Engineer: The target is a Cyanophyceae gamma-glutamylcyclotransferase AIG2-like domain-containing protein: MRVFVYGTLKPGEVNYQRYCAGKVVSAEKATTLGQLFALPMGYPAMTTGESTVHGYLLSFADVRILDALDTLEDYQPEREMSENLYNRLEVKVKNPLGLSLGWAWVYLMNPAKVEMLKGTHLPDGWWSRHNRCRDQTADYTFGD

The starting design is a 64-residue minibinder: SSGLSPEERERERQRRAAASYEAFKAYFREILREFRKARGAPRSVLIAIFARLYRKYKRHFGYF

Here is the predicted structure of the unmutated complex.
């Protein structure tokens, strides 16, 4: 079971210790195609796209890890995709040298939902708790 | 500096991060409920719903 992570589940981020530490067989730097955003709430979101998103490929021996991650990310496979906060899909991943690592699960957000939540594009495709865009919605105003 | 050890500061940060993420999910759930009630409403009504709910939740976001 392999999951590409780009946000709070990365090694060194807060949810890695809660969900991944002690269960992961390996963690290696990886990239995938998409677009990465910082949400004003302090969380990242990845959409489909043609930019490079940087993260980690986490490998797990136990497929039941997906039950915990699905709960964290508010994903239910039987629910309409528009009703989930994130949706779990498969993507191709590469190592930093551009060599294929095969397929992995990833949690994506629909682009319309990112726009509704006022996401800010991260052009370098890297998110961290230390450089995240936060508090932009503190100036959230409606109208022009 | 804080009177908390590095380990205690990290545990507190993780606790706050977990609560913040649960507030983010709750915020999203309320947005969906209100948008369903306001189906067919003008964009200005939807923006007002979003702003009201953001003000309700914003103190719970993003601090970890």
């Amino acid at each position: 079971m392999r999951v590409f992570v780009y946000g709070t589940l990365k090694p060194g981020e807060v949810n890695y210790q809660r969900y991944c530490a002690g269960k992961v067989v390996s963690a290696e730097k990886a990239t995938t195609l998409g677009q990465l955003f910082a949400l004003p709430m302090g969380y990242p979101a990845m959409t489909t796209g043609e930019s490079t998103v940087h993260g980690y490929l986490l490998s797990f021996a136990d497929v039941r890890i997906l039950d915990a991650l699905d709960t964290l990310e508010d994903y239910q496979p039987e629910r309409e995709m528009s009703e989930n906060l994130y949706n779990r899909l498969e993507v191709k991943v590469k190592n930093p040298l551009g060599l294929s690592l095969g397929w992995a699960w990833v949690y994506l957000m629909n682009p319309a939902k990112v726009e509704m939540l006022k996401g800010t594009h991260l052009p370098d495709g890297w998110w961290s708790r230390h450089n995240r865009c936060r508090d932009q919605t503190a100036d959230y105003t409606f109208g022009d | 500096s804080s009177g908390l050890s590095p380990e205690e500061r990290e545990r507190e940060r993780q606790r706050r991060a977990a609560a913040s993420y649960e507030a983010f999910k709750a915020y999203f759930r309320e947005i969906l409920r209100e948008f369903r009630k306001a189906r067919g409403a003008p964009r200005s009504v939807l923006i007002a719903i979003f702003a009201r709910l953001y003000r309700k939740y914003k103190r719970h976001f993003g601090y970890f």

How does it sit?

Analyst: All structures and outcomes here are computed predictions, not measurements. The binder's first helix supplies most of the interface. Its Ser20 and Tyr21 hydrogen-bond to target Tyr43, while its Phe24 and Phe28 lie around target Leu85. The second helix reaches target Met41 and Lys118.

Engineer: Binder Ile47, in the second helix, rests against target Phe142. What does I47D do?

Analyst: Predicted affinity increases, making this the best design so far. Asp47 forms a salt bridge with target Lys118, so a negative charge probably suits this spot.

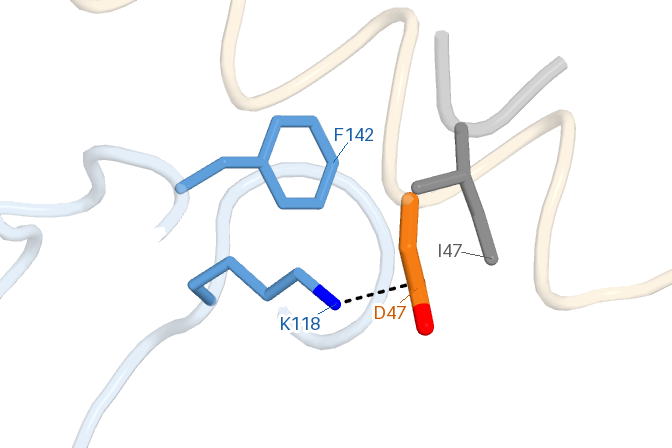
I47D beside target Lys118 and Phe142, with the old side chain gray, the new one orange and target residues blue. These views use one predicted model apiece and draw its polar contacts as dashes; the description keeps to bonds found in a majority of the models.

Engineer: On that background, what about K25V/A51G? Lys25 hydrogen-bonds to the target backbone at Thr71 and Leu72 and touches Asp74; Ala51 meets target Phe142.

Analyst: Predicted binding is much weaker. No reliable pose emerges. Valine cannot make lysine's side-chain hydrogen bonds, and glycine may loosen the second helix, but neither effect is isolated.

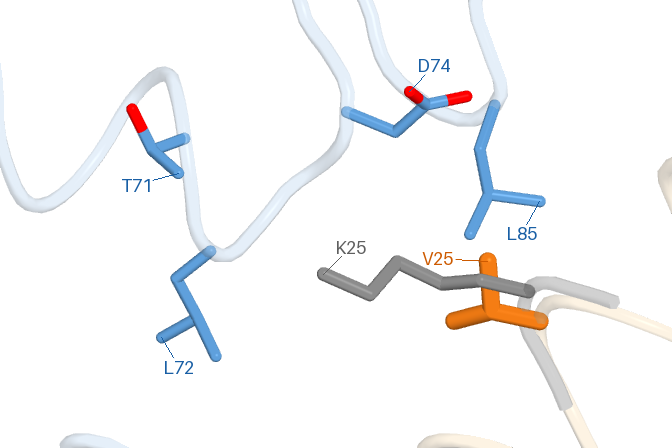
K25V overlaid on the earlier pose, near target Thr71, Leu72 and Asp74.

Engineer: The binder's terminal Phe64 touches target Val14, Tyr43 and Arg132, with a backbone hydrogen bond to that arginine. And F64E?

Analyst: Predicted binding is stronger, and F64E joins I47D. Glu64 only grazes target Arg129, but binder Tyr63 now settles against target Val14 and Arg129. The tail may sit better with an acid near these arginines.

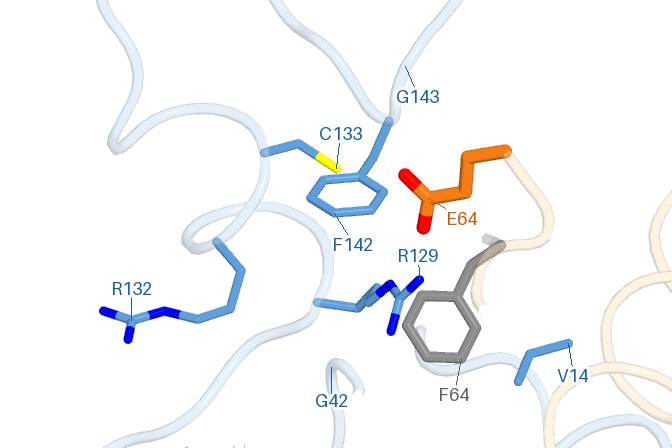
F64E with target Val14, Arg129 and Arg132.

Engineer: Ala18, in the binder's first helix, just brushes target Arg18. How does A18W fare?

Analyst: Predicted affinity decreases sharply. Tryptophan lies against that arginine, but binder Gln14, Lys25 and Tyr27 lose contacts, suggesting that its bulk disturbs the helix's seating.

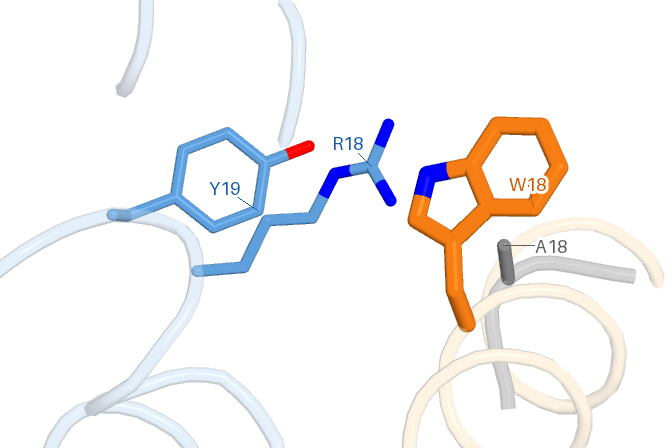
A18W beside target Arg18 and Tyr19.

Engineer: Binder Phe24 nestles among target Leu39, Met41, Tyr43, Leu85 and Tyr86. What happens with F24K?

Analyst: Binding is predicted to be far weaker. Lysine keeps only Tyr43, the pose shifts, and binder Ser20 and Tyr21 lose their hydrogen bonds to that residue. This largely hydrophobic pocket probably accommodates a charge poorly.

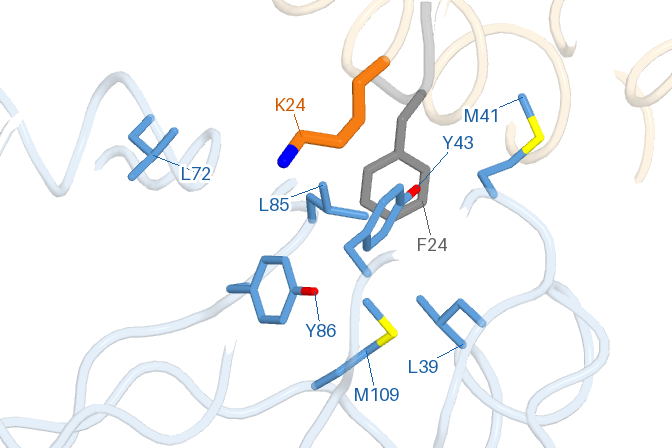
F24K among target Leu39, Met41, Tyr43, Leu85 and Tyr86.

Engineer: Further along the helix, Phe35 leans on target Met116. What about F35I?

Analyst: Predicted affinity decreases. Isoleucine hardly reaches the methionine, and binder Tyr27 loses target Leu117. Reach seems to matter here as well as hydrophobicity.

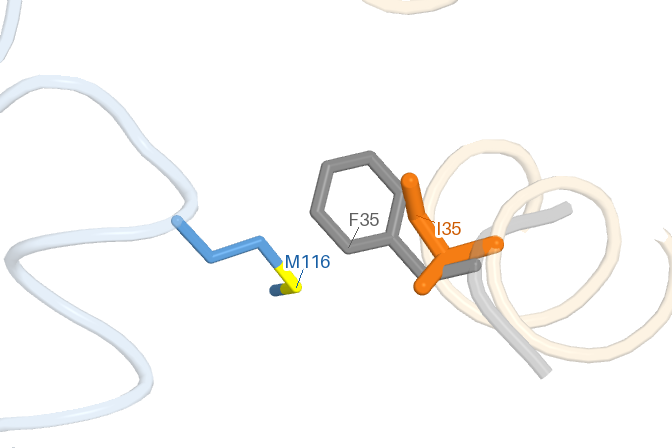
F35I next to target Met116.

Engineer: S20T adds a methyl group to the serine that hydrogen-bonds to target Tyr43. What follows?

Analyst: A large decrease in predicted affinity. Thr20 loses the bond and only skims target Tyr43 and Arg129, while binder Phe24, Lys25 and Tyr27 shed contacts. The branched side chain may lack room to aim its hydroxyl.

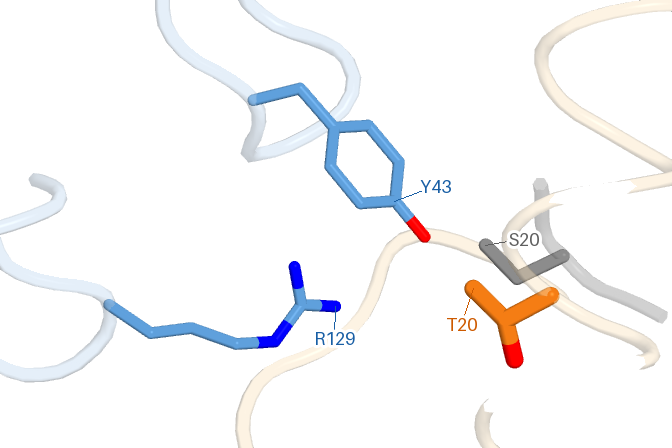
S20T with target Tyr43 and Arg129.

Engineer: Binder Asp47 pairs with target Lys118. How does D47E compare?

Analyst: Predicted binding is weaker, so Asp47 stays. Glutamate keeps the salt bridge, and binder Phe61 gains a backbone hydrogen bond to target Arg129, but first-helix contacts are lost. The longer acid may require a less favorable placement of the binder.

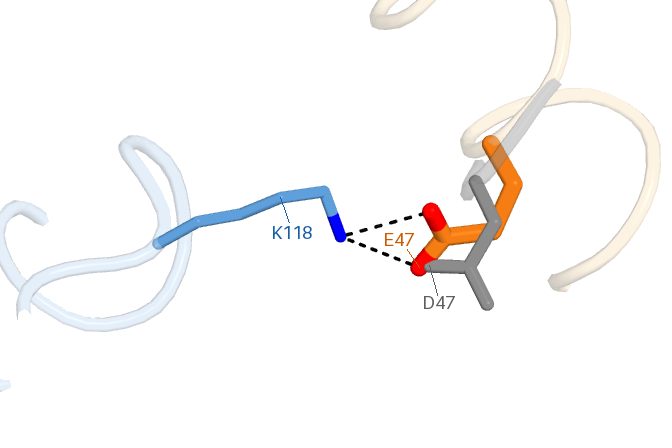
D47E beside target Lys118.

Engineer: Phe61, late in the second helix, touches target Met41. What does F61I do?

Analyst: Predicted affinity is about the same, and Phe61 stays. Isoleucine has no consistent target contact, which suggests the ring's packing contributes little.

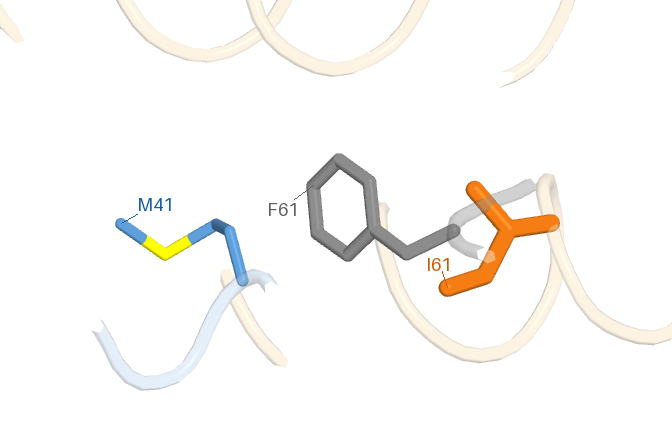
F61I near target Met41.

Engineer: Binder Arg13 lies against target Val14, and Gly62, in the tail, grazes target Arg129. What about R13Y/G62D?

Analyst: Predicted binding hardly changes, so neither mutation is kept. Tyr13 still meets target Val14, while Asp62 finds no steady partner. Binder Phe61 gains a backbone hydrogen bond to target Arg132 as binder Tyr63 loses target Arg129, perhaps an even trade.

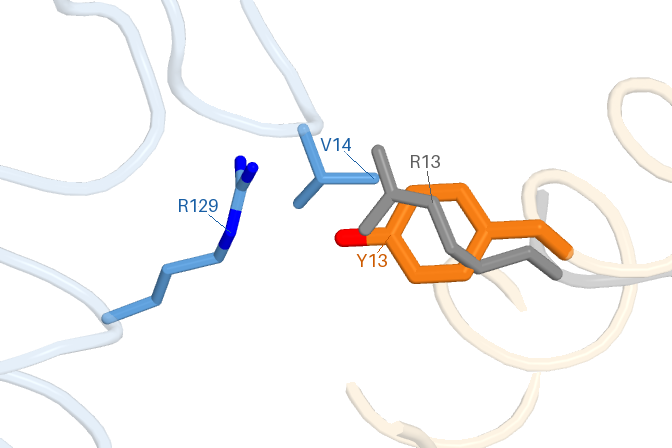
R13Y with target Val14 and Arg129.

Engineer: And R13L/F28L? Arg13 touches target Val14, while Phe28 spans target Glu83, Asn84, Leu85, Lys113 and Met116.

Analyst: Predicted affinity decreases greatly. Leu13 makes no lasting contact, Leu28 touches only target Leu85 and Leu117, and binder Phe24 loses part of its pocket, despite gains elsewhere. Losing the broad ring at 28 is a plausible cause, though neither mutation appears alone.

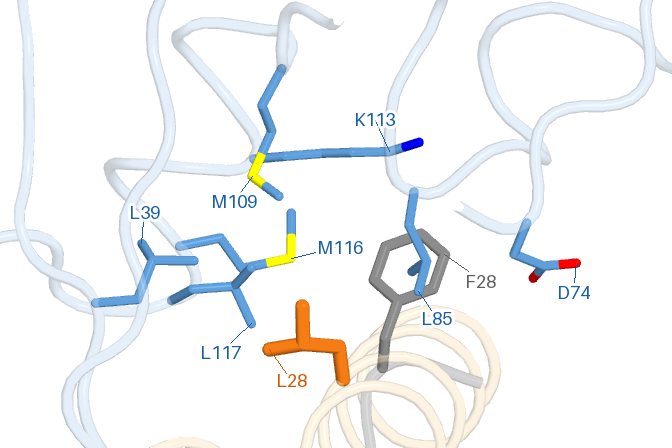
F28L among target Leu85, Lys113, Met116 and Leu117.

Engineer: Binder Tyr21 touches target Tyr43 and Leu72, hydrogen-bonding to Glu73 and, through its backbone, to Tyr43. Binder Phe50 rests on target Leu117 and Lys118. How does Y21N/F50V fare?

Analyst: Predicted affinity increases, and both mutations enter the best design so far. Asn21 keeps the backbone bond and Leu72 contact, and its side chain hydrogen-bonds to target Asn15 and Tyr43. Val50 merely brushes target Met116, while binder Gln14, Ser20 and Phe61 gain hydrogen bonds. The compact amide may suit this polar site, but the credit belongs to the pair.

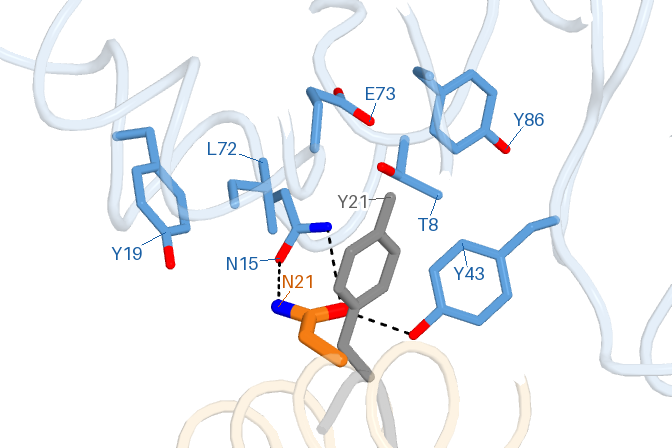
Y21N among target Asn15, Tyr43, Leu72 and Glu73.

Engineer: In that design, binder Arg13 still meets target Val14. What does R13I do?

Analyst: Predicted binding is essentially unchanged, and Arg13 stays. Isoleucine scarcely touches the valine, and binder Tyr63 loses a hydrogen bond to target Arg129. Packing at position 13 appears to matter little.

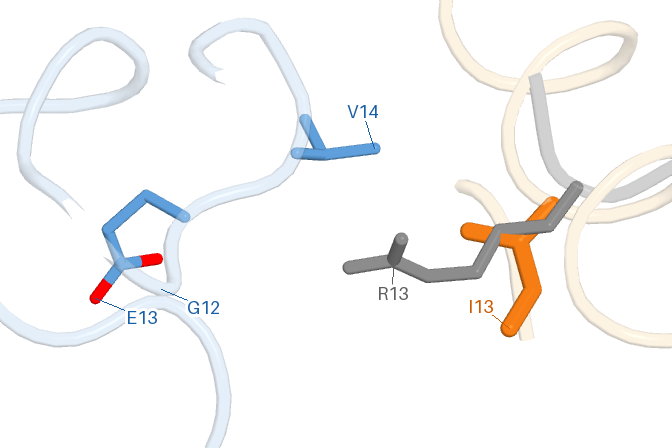
R13I near target Gly12, Glu13 and Val14.

Engineer: Binder Gln14 hydrogen-bonds to the backbone of target Val14. And Q14R?

Analyst: Predicted affinity holds about level, so Gln14 remains. Arginine gives up the bond and only brushes target Gln17, suggesting that the bond is dispensable.

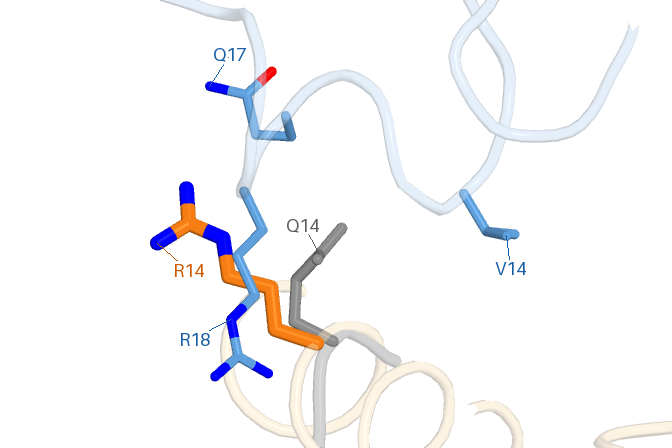
Q14R with target Val14, Gln17 and Arg18.

Engineer: What about K25Y/F61K? Lys25 hydrogen-bonds to target Thr71's backbone and touches Asp74. Phe61 meets target Met41, and its backbone bonds to target Arg129.

Analyst: This design has far weaker predicted binding. Its pose is too uncertain to assign contacts. Both designs replacing Lys25 fare this way, which points to the lysine, although each carries a second mutation.

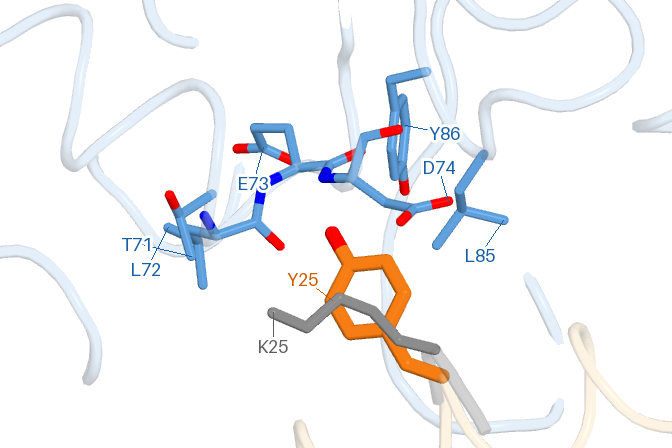
K25Y overlaid on the earlier pose, near target Thr71, Leu72 and Asp74.

Engineer: Binder Arg29 forms a salt bridge with target Asp74 and bonds to target Glu83's backbone, close to the target's positive Arg79. What happens with R29H?

Analyst: Predicted affinity is similar, and Arg29 is retained. Histidine touches and hydrogen-bonds to Asp74, while binder Asn21 and Phe61 lose hydrogen bonds. Less repulsion from Arg79 may offset the losses.

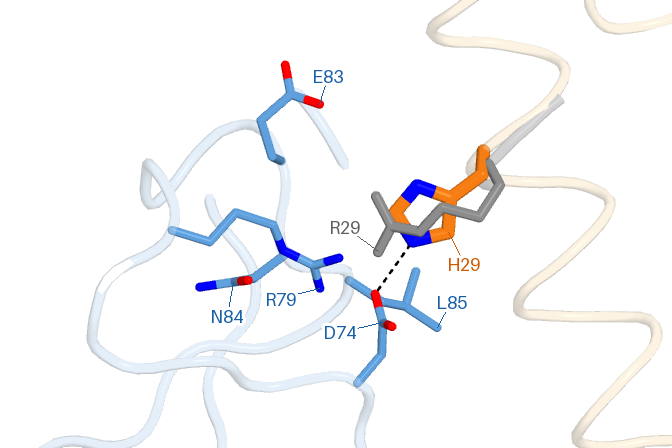
R29H beside target Asp74, Arg79 and Glu83.

Engineer: Binder Gly62 lightly touches target Arg129. How does G62Y fare?

Analyst: There is little change in predicted binding, so Gly62 stays. Tyrosine, like aspartate earlier, finds no stable contact, so this position probably contributes little to the interface.

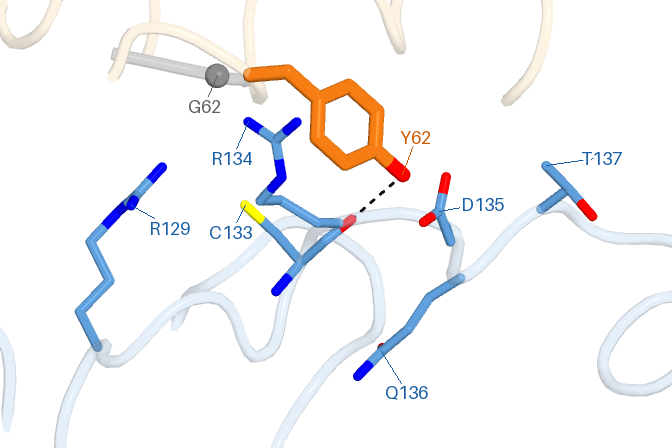
G62Y near target Arg129, Cys133 and Arg134.

Engineer: Which design is best overall?

Analyst: The one carrying Y21N/I47D/F50V/F64E, with a confidently modelled interface and far stronger predicted binding than the start: SSGLSPEERERERQRRAAASNEAFKAYFREILREFRKARGAPRSVLDAIVARLYRKYKRHFGYE

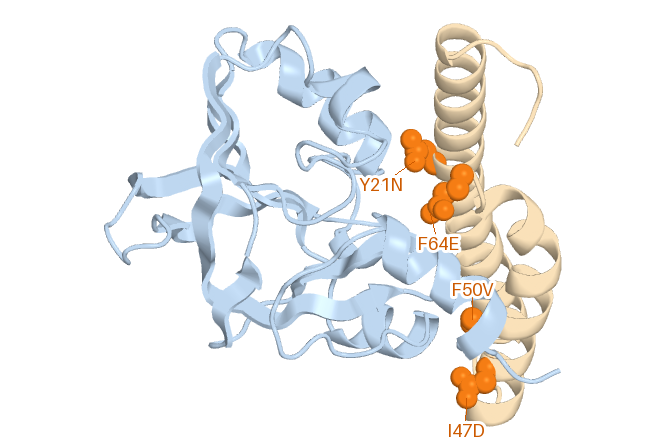
The final complex, with the target pale blue, the binder pale orange and side chains that differ from the start as orange spheres.

Engineer: So what does this target want from a binder?

Analyst: The predictions favor a closely seated first helix, with Phe24 in the hydrophobic pocket, Phe35 reaching target Met116, and a small Ser20 bonding to target Tyr43. Paired mutations also support, less directly, a broad ring at binder position 28, lysine at 25, and Asn21 together with Val50. Elsewhere they favor a short acid at 47, facing target Lys118, and glutamate over phenylalanine at 64.

Binder positions 13, 14, 29, 61 and 62 each tolerate some change without a predicted gain. The predictions argue against great bulk at 18, branching at 20, a positive charge at 24, a shorter side chain at 35 and a longer acid at 47.